# Reading a minibinder's interface with RapZ

The target was the RNase adapter RapZ from the Terrabacteria group, possibly a single domain of it, and the binder was an 87-residue minibinder.

Target sequence: MQFVIISGMSGAGKSRAASDLEDLGFYCVDNMPAEMIPQFAQLCLATKGRYEKVALVTDIRASMTFDALFQALQKLDDMHLQYSIYYIEASTAVIIKRYKETRRLHPLMKDGSTLENAIARERELLAPVRNRASAIIDTSNLSTGKLRGQLIDLVAGGMREHSMDVRVASFGFKYGLPLEADLVFDVRFLPNPYYIPELKHQTGLDEPVRSFVFKYQQTLDFVTKTEDLLSFLLPNYLDEGKTDLVIAVGCTGGKHRSVCIAKELFEFVSKKGYAATLSHRDMGRR

Starting design: MFYFYIFFQLITKKELERFLKVIKKEIKKAVKILEKKYGEKVKGELDYDYKEYLIEVRISFDGKNPDKMIKFIEKYFFEVNKRLRRQ

Here is the predicted structure of the unmutated complex.
Amino acid sequence: MQFVIISGMSGAGKSRAASDLEDLGFYCVDNMPAEMIPQFAQLCLATKGRYEKVALVTDIRASMTFDALFQALQKLDDMHLQYSIYYIEASTAVIIKRYKETRRLHPLMKDGSTLENAIARERELLAPVRNRASAIIDTSNLSTGKLRGQLIDLVAGGMREHSMDVRVASFGFKYGLPLEADLVFDVRFLPNPYYIPELKHQTGLDEPVRSFVFKYQQTLDFVTKTEDLLSFLLPNYLDEGKTDLVIAVGCTGGKHRSVCIAKELFEFVSKKGYAATLSHRDMGRR
Amino acid sequence: MFYFYIFFQLITKKELERFLKVIKKEIKKAVKILEKKYGEKVKGELDYDYKEYLIEVRISFDGKNPDKMIKFIEKYFFEVNKRLRRQ
């Protein structure tokens, strides 16, 4: 099942995006209250195969708080439902032009406020949603045909990644700490394949080494706890405006344990929608 | 002989093919820069997995200047990744 949440700036084209997805076979629900999203998702799962493509448009107009949206997203995560957030935005000038052409009131307009102030307020309120988006679509200079083309590409399996790039690197402590690292994880406490003759000359890329490291519960526990920590840290680093993050994982030689763990963390951050690379700094040393 | 490994995780076949086209060219450029700057023979290899949408880059060299070359390679391909992801 493809489960898409359309969010974004009022006047940026959310309704057009929903219409395009509906033309592509999505069952679209407009103005879904955030509190109802988990119940609707459960219904879709229970009907098995009836709703394979679903799109929900979020709406700020009904005094809905973004706390309710985050609570709904947390419930979807607890259900292990895979979903995508498509965030639709445009420049302030373009949004103003579109509101003037339609003569509609912006949802955040109040007595004495300007349209510019309402747009700025909405950007501020939506920033946390934008930071979690799977894809960001800027419609400022997009024709309707180009918007449709981008949506086709996205639903065919492409996802827009978060704005922060993550480098995951393994290293050996005997060759020195990578000074550029923002986070350093020392995994020397894990069982060491070096002392197993059959594994000594292999690397953490080889299945026998990987199987040895991962058969121990303390390895599984470390990975689970570290991934929980990263689930908290990564959005907070994004919100601070960080554009690059370096996660370093170290063992003594940088050939076995750290290689295995770095690969797991790389896969994790990639699955969360971050642009990521993985390198093994010391694995090829003598 | 030293080997440096870099991996790129992608989500779709279309994205994989786009990255492969660029990464092939960037490997050739990186090898030329390394050979000119450090005077070592350098080999670049590329492999990929259509099931996992994973690209593997392997850069090998004799290791006269391993720390400087490793640092260059790592920075070079991290910047390539950033450029490709922003397009």
């Amino acid at each position: 099942m493809q489960f898409v949440i359309i969010s974004g700036m009022s006047g940026a084209g959310k309704s057009r995006a929903a219409s395009d997805l509906e033309d592509l076979g999505f069952y679209c629900v407009d103005n879904m209250p955030a509190e109802m999203i988990p119940q609707f998702a459960q219904l879709c799962l229970a009907t098995k195969g009836r709703y394979e493509k679903v799109a929900l448009v979020t709406d700020i107009r009904a005094s809905m708080t973004f706390d309710a949206l985050f609570q709904a997203l947390q419930k979807l995560d607890d259900m292990h439902l895979q979903y995508s957030i498509y965030y639709i935005e445009a420049s302030t000038a373009v949004i103003i032009k579109r509101y003037k052409e339609t003569r509609r009131l912006h949802p955040l307009m109040k007595d004495g406020s300007t349209l510019e102030n309402a747009i700025a307020r909405e950007r501020e309120l939506l920033a946390p949603v934008r930071n979690r988006a799977s894809a960001i679509i800027d419609t400022s200079n997009l024709s309707t045909g180009k918007l449709r083309g981008q949506l086709i590409d996205l639903v065919a399996g492409g996802m827009r990644e978060h704005s922060m790039d993550v480098r995951v690197a393994s290293f050996g402590f005997k060759y020195g700490l990578p000074l550029e690292a923002d986070l350093v994880f020392d995994v020397r406490f894990l069982p060491n394949p070096y002392y197993i003759p059959e594994l000594k000359h292999q690397t953490g890329l080889d299945e026998p080494v990987r199987s040895f490291v991962f058969k121990y519960q303390q390895t599984l526990d470390f990975v689970t706890k570290t991934e929980d920590l990263l689930s908290f840290l990564l959005p907070n680093y994004l919100d601070e405006g960080k554009t690059d993050l370096v996660i370093a994982v170290g063992c003594t030689g940088g050939k076995h344990r750290s290689v295995c763990i770095a690969k797991e963390l790389f896969e994790f951050v990639s699955k969360k929608g971050y642009a990521a690379t993985l390198s093994h700094r010391d694995m090829g040393r003598r | 002989m030293f080997y440096f490994y870099i991996f790129f995780q992608l989500i779709t076949k279309k994205e994989l093919e786009r990255f492969l086209k660029v990464i092939k060219k960037e490997i050739k450029k990186a090898v030329k820069i390394l050979e000119k700057k450090y005077g070592e023979k350098v080999k670049g290899e590329l492999d990929y997995d259509y099931k996992e949408y994973l690209i593997e880059v392997r850069i090998s060299f004799d290791g006269k200047n391993p720390d400087k070359m490793i640092k260059f390679i790592e920075k070079y391909f991290f910047e390539v990744n950033k450029r490709l992801r922003r397009q």

The binder's first strand paired with a target strand through backbone hydrogen bonds, Tyr5 to the target's His280 and Phe7 to its Leu278. The binder's second helix lay across the target's sheet, near Asp165, Arg167 and Thr277.

All structures and changes in binding described here were computed, not measured. Each variant was made from, and compared with, the best design so far, called the parent sequence.

## 1. F2I

F2I left predicted affinity about the same. Phe2, on the binder's first strand, had rested against the target's Arg285, whereas isoleucine only grazed the neighbouring Gly284. The ring's contact apparently contributed little, and the parent sequence was retained.

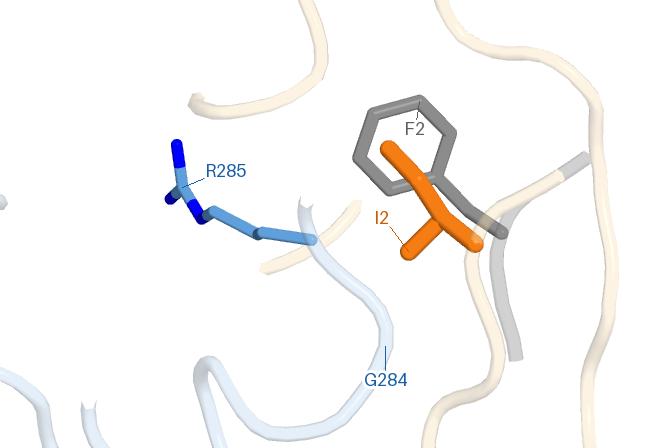
F2I beside target Gly284 and Arg285, with the old side chain gray, the new one orange and target residues blue. Each close-up shows one of several predicted models, with close polar atoms joined by dashes; the text goes by what most predictions agree on, which may be fewer bonds.

## 2. F4I

With F4I, predicted affinity was higher, and the substitution was kept. Phe4 had packed against the target's Ser279 and Arg281; isoleucine merely brushed His280 and Arg281. Binder Ile11 lost target Met159, but binder Tyr3 gained packing and a backbone hydrogen bond with target Gly284, and binder Ile6 reached Ser279. The smaller, β-branched residue may have helped the strand settle.

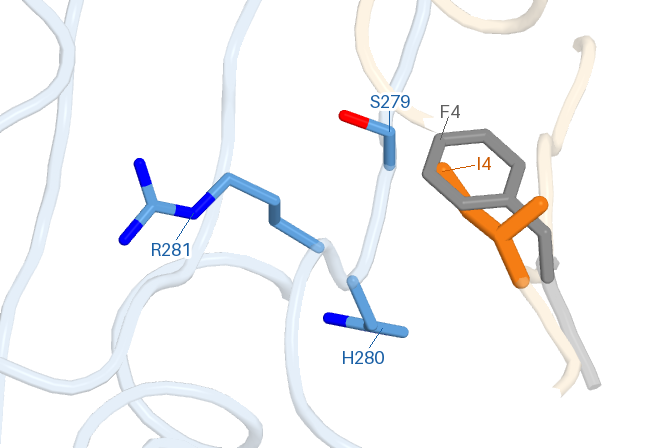
F4I with target Ser279, His280 and Arg281.

## 3. F78L

F78L gave much lower predicted affinity and was discarded. Phe78, on the binder's second helix, had covered the target's Asp165, Val166, Arg167 and Asp244. The variant could not be placed reliably on the target, suggesting that hydrophobicity alone could not replace a broad, flat ring.

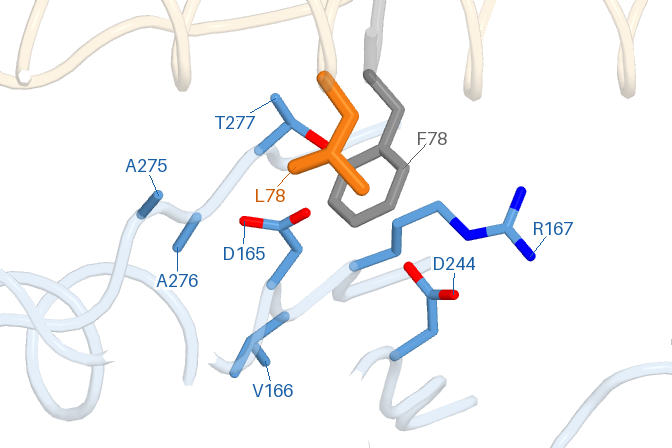
F78L among target Asp165, Val166, Arg167 and Asp244.

## 4. L10K

L10K raised predicted affinity and joined the parent sequence. Leu10, on the first strand, had made no consistent target contact, while lysine packed against the target's Asp153 and formed a salt bridge with it. Binder Gln9 also gained packing on target Ala275 and hydrogen bonds to the backbone of Tyr274 and Ala276, so the benefit may have extended beyond the charge pair.

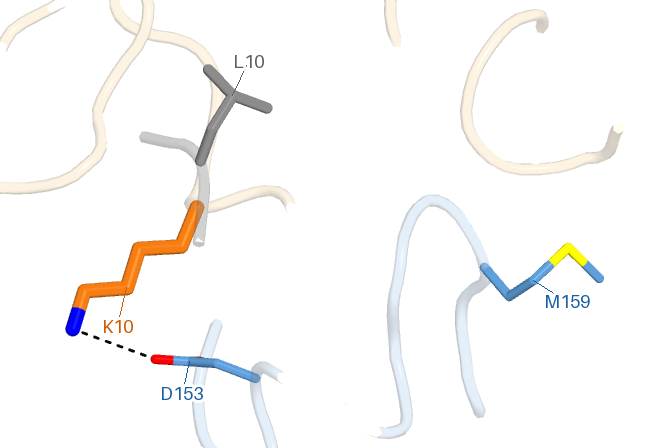
L10K near target Asp153 and Met159.

## 5. F78Y

Predicted affinity was far lower for F78Y, which was dropped. Tyrosine preserved the ring that had lain over the target's Asp165 to Arg167, yet no dependable binding pose emerged. Perhaps the added hydroxyl found neither room nor a hydrogen-bonding partner.

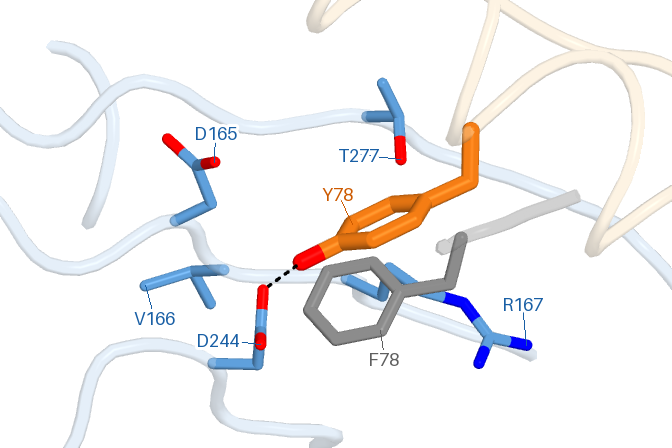
F78Y with target Asp165, Val166, Arg167 and Asp244.

## 6. F2W

F2W lowered predicted affinity sharply and was not kept. Tryptophan spread across the target's Gly284, Arg285 and Arg286, where phenylalanine had touched only Arg285, and binder Thr12 lost its contact with target Leu154. The contacts do not readily explain so large a drop; broader packing did not mean a better design.

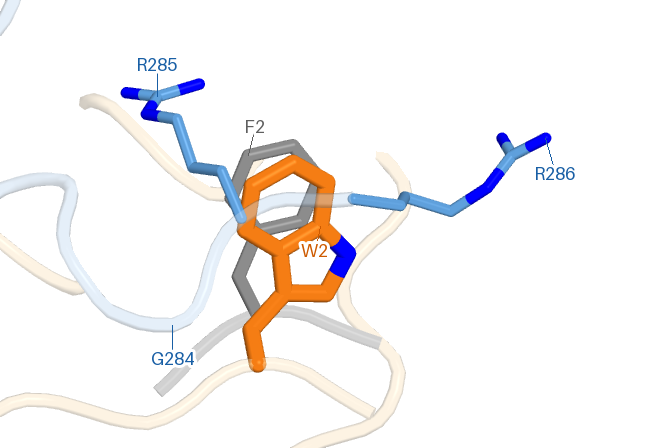
F2W against target Gly284, Arg285 and Arg286.

## 7. F78E

The F78E variant had much lower predicted affinity and was set aside. The model offered no trustworthy placement for it. Glutamate removed the ring and put negative charge where phenylalanine had touched the target's Asp165 and Asp244, both plausible penalties.

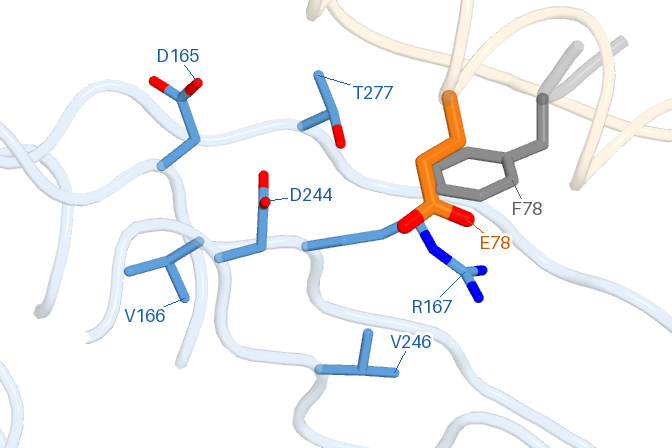
F78E near target Asp165, Arg167 and Asp244.

## 8. F19Y + K82M

Together, F19Y + K82M made predicted affinity far lower, and neither was kept. Phe19, on the binder's first helix, had only skimmed the target's Gly158. Lys82, on the second, had packed against the target's Asp165 and formed a salt bridge with Asp244, which neutral methionine cannot do. That loss was a plausible cause, but the pose was uncertain and neither substitution was tested alone.

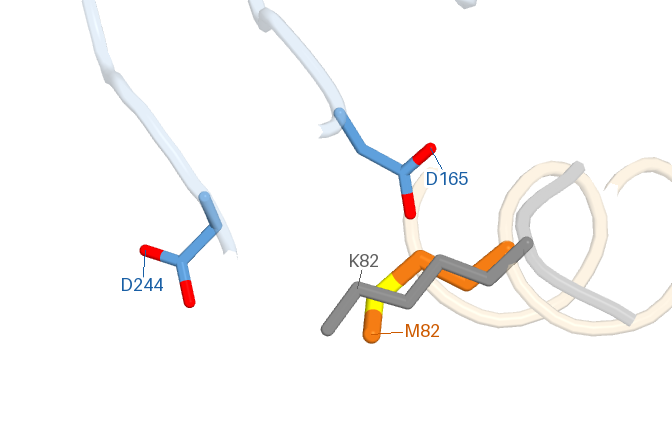
K82M with target Asp165 and Asp244.

## 9. Q9H

Q9H lowered predicted affinity, so the parent sequence stood. Histidine kept this first-strand position's packing against the target's Phe266 and Ser270, but lost the contacts with Ala275 and the hydrogen bonds to the Tyr274 and Ala276 backbone. Binder Thr12 also left target Leu154. A rigid ring probably could not reach where glutamine's flexible amide had.

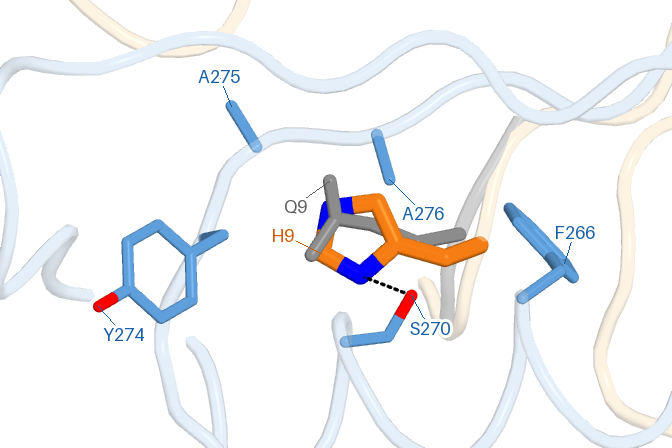
Q9H with target Phe266, Ser270, Tyr274, Ala275 and Ala276.

## 10. F2D

Predicted affinity was much higher with F2D, which became the parent sequence. In place of the ring's packing on the target's Arg285, aspartate made a salt bridge with Arg286 and a hydrogen bond to its backbone. Binder Tyr3 additionally packed against target Met283. Set beside isoleucine and tryptophan, this suggested that the target's arginine-rich tail suited a small acid better than a hydrophobic group.

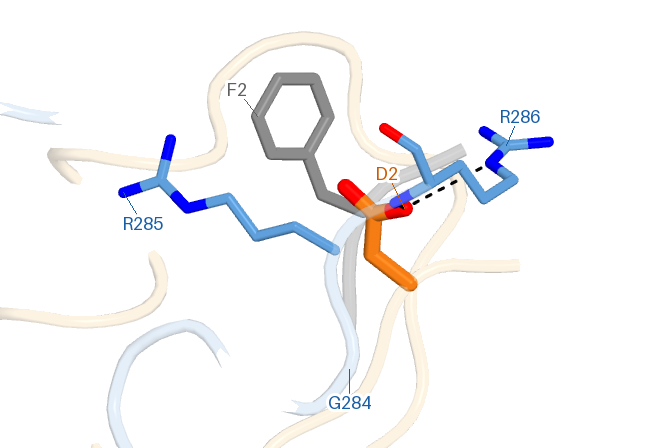
F2D beside target Gly284, Arg285 and Arg286.

## 11. Q9E

For Q9E, predicted affinity was lower, and the variant was dropped. Glutamate retained contact with the target's Phe266 and Ala275 and a hydrogen bond to Ala276, but lost Ser270 and the bond to Tyr274. Binder Arg85 also lost its hold on target Gly158. Unlike glutamine, charged glutamate cannot donate a side-chain hydrogen bond, which may have mattered here.

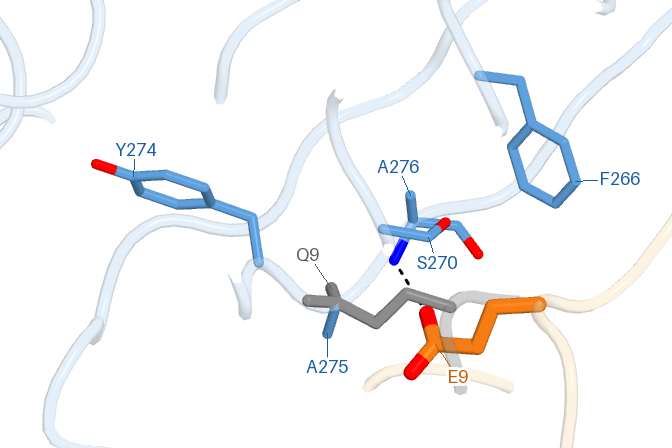
Q9E with target Phe266, Ser270, Tyr274, Ala275 and Ala276.

## 12. E74V

E74V brought a steep fall in predicted affinity and was discarded. Glu74, on the binder's second helix, had formed a salt bridge with the target's Arg167 and a hydrogen bond with Ser279, despite the like-charged Glu180 nearby. Valine can make neither interaction and is less suited to helices, which may explain why no reliable pose was found.

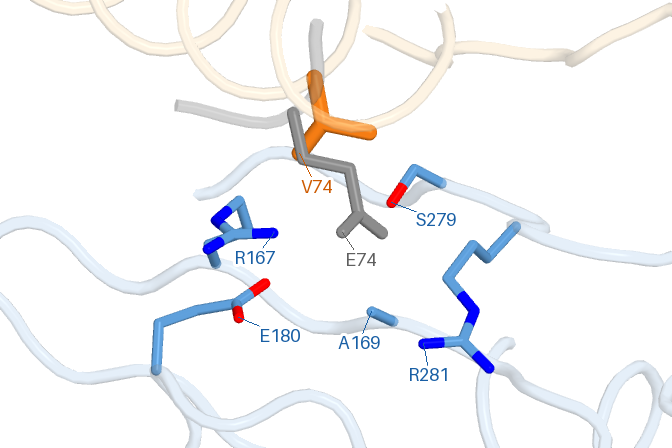
E74V near target Arg167, Glu180 and Ser279.

## 13. Y3W + E74V

Y3W + E74V gave far lower predicted affinity and was not carried forward. Binder Tyr3 had lain against the target's Met283 and Gly284, and Glu74 had paired with Arg167; the variant's placement was uncertain. Since E74V alone had caused a large drop, little could be learned about tryptophan.

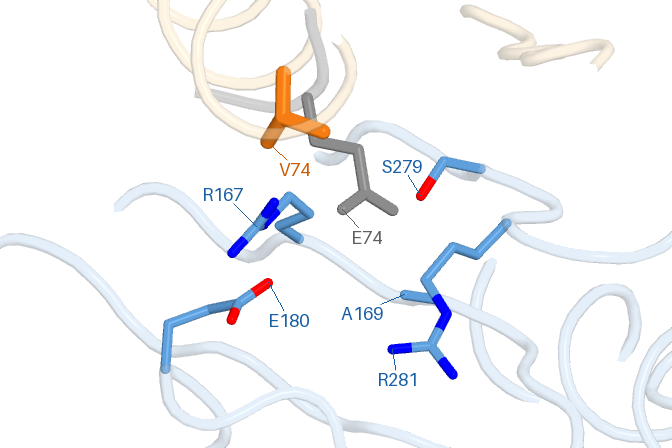
E74V with target Arg167, Ser279 and Arg281.

## 14. Q9K + I11R

Q9K + I11R yielded higher predicted affinity, and both entered the parent sequence. Lys9 kept only the target's Phe266, giving up glutamine's hydrogen bonds. In the binder's adjoining loop, Ile11 had just grazed target Gly157, whereas arginine hydrogen-bonded to the backbone of Ala156 and Met159 and packed against Ala156 and Glu161.

Elsewhere, binder Phe7, Ile70 and Glu74 gained contacts while Asn81 and Arg85 lost some. Arginine's long reach and hydrogen-bond donors suit exposed backbone carbonyls, but the two substitutions' contributions could not be separated.

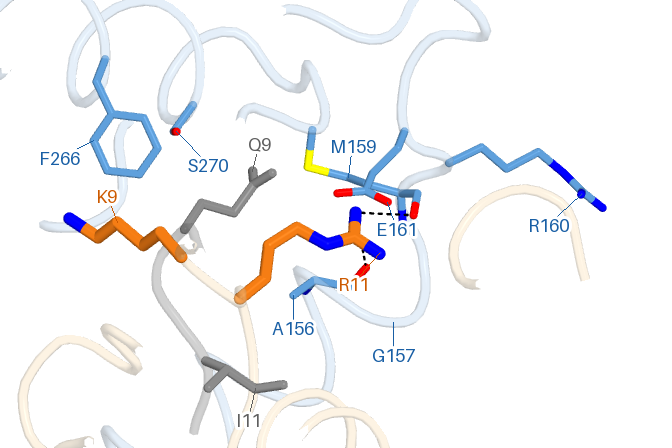
Q9K + I11R with target Ala156, Met159, Glu161 and Phe266.

## 15. I4V + K82E

Predicted affinity was lower with I4V + K82E, and the pair was dropped. Valine, like isoleucine, touched the target only lightly. Glu82 replaced lysine's salt bridge with a negative charge close to the target's Asp165 and Asp244. Binder Ile6 and Phe7 also lost packing, although Arg11 reached target His162. Repulsion seemed a likely contributor, but I4V may have shared responsibility.

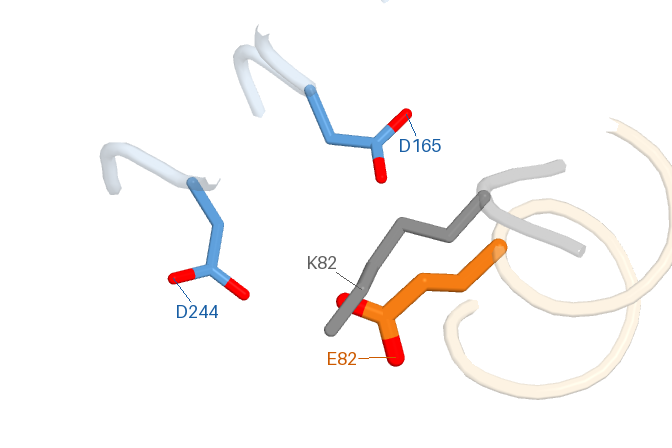
K82E beside target Asp165 and Asp244.

## 16. F78E

On this later parent sequence, F78E lowered predicted affinity, less severely than before, and was not kept. Glutamate formed a salt bridge with the target's Arg167 but sat near the like-charged Asp244 and lost the ring's packing. Binder Arg85 gained a salt bridge with target Glu161, while binder Ile6, Ile70 and Glu74 lost contacts. The new charge pairs apparently did not compensate.

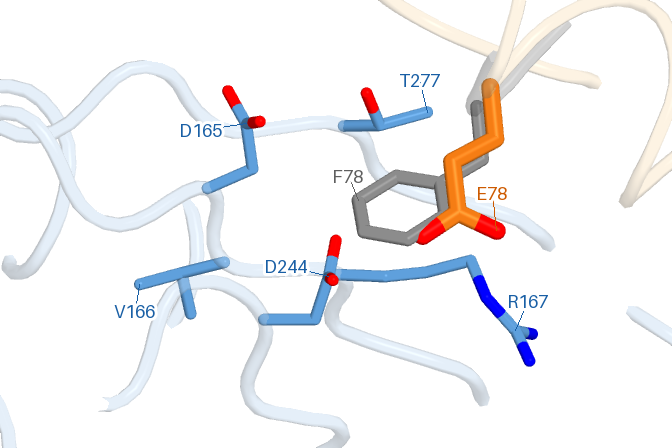
F78E with target Asp165, Val166, Arg167 and Asp244.

## What this target wants from a binder

The best design was variant 14, carrying F2D + F4I + Q9K + L10K + I11R. Its predicted affinity was much higher than the starting design's, and its interface was modelled with confidence.

Final design: MDYIYIFFKKRTKKELERFLKVIKKEIKKAVKILEKKYGEKVKGELDYDYKEYLIEVRISFDGKNPDKMIKFIEKYFFEVNKRLRRQ

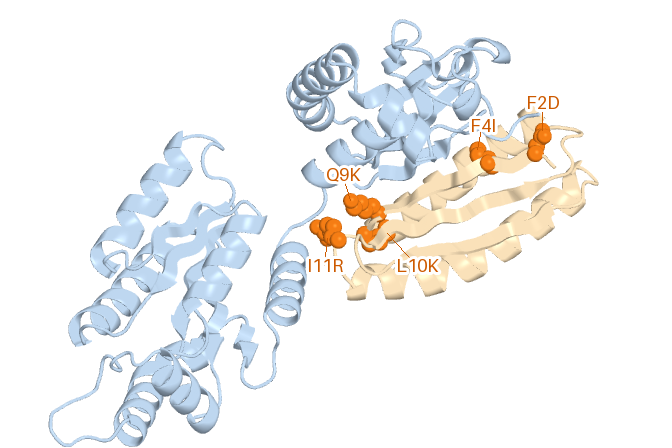
The whole final complex, with the target pale blue, the binder pale orange and side chains that differ from the start as orange spheres.

The predictions favored a binder strand paired with the target's Leu278 and His280, with Tyr5 and Phe7 supplying aromatic packing, though neither was varied. Along that strand they preferred aspartate at position 2, facing the target's basic tail, isoleucine over phenylalanine at 4, and lysine at 10. The final model, however, no longer showed the salt bridges first made by Asp2 and Lys10. Lys9 and Arg11 were favored as a pair.

On the binder's second helix, the predictions favored Phe78 over every replacement tried, and Glu74 opposite the target's Arg167 and Ser279. They also leaned toward Lys82 beside the target's Asp165 and Asp244, although it was never changed alone. They argued against tryptophan at binder position 2, histidine or glutamate at 9, valine at 74, and acidic side chains facing that pair of target aspartates.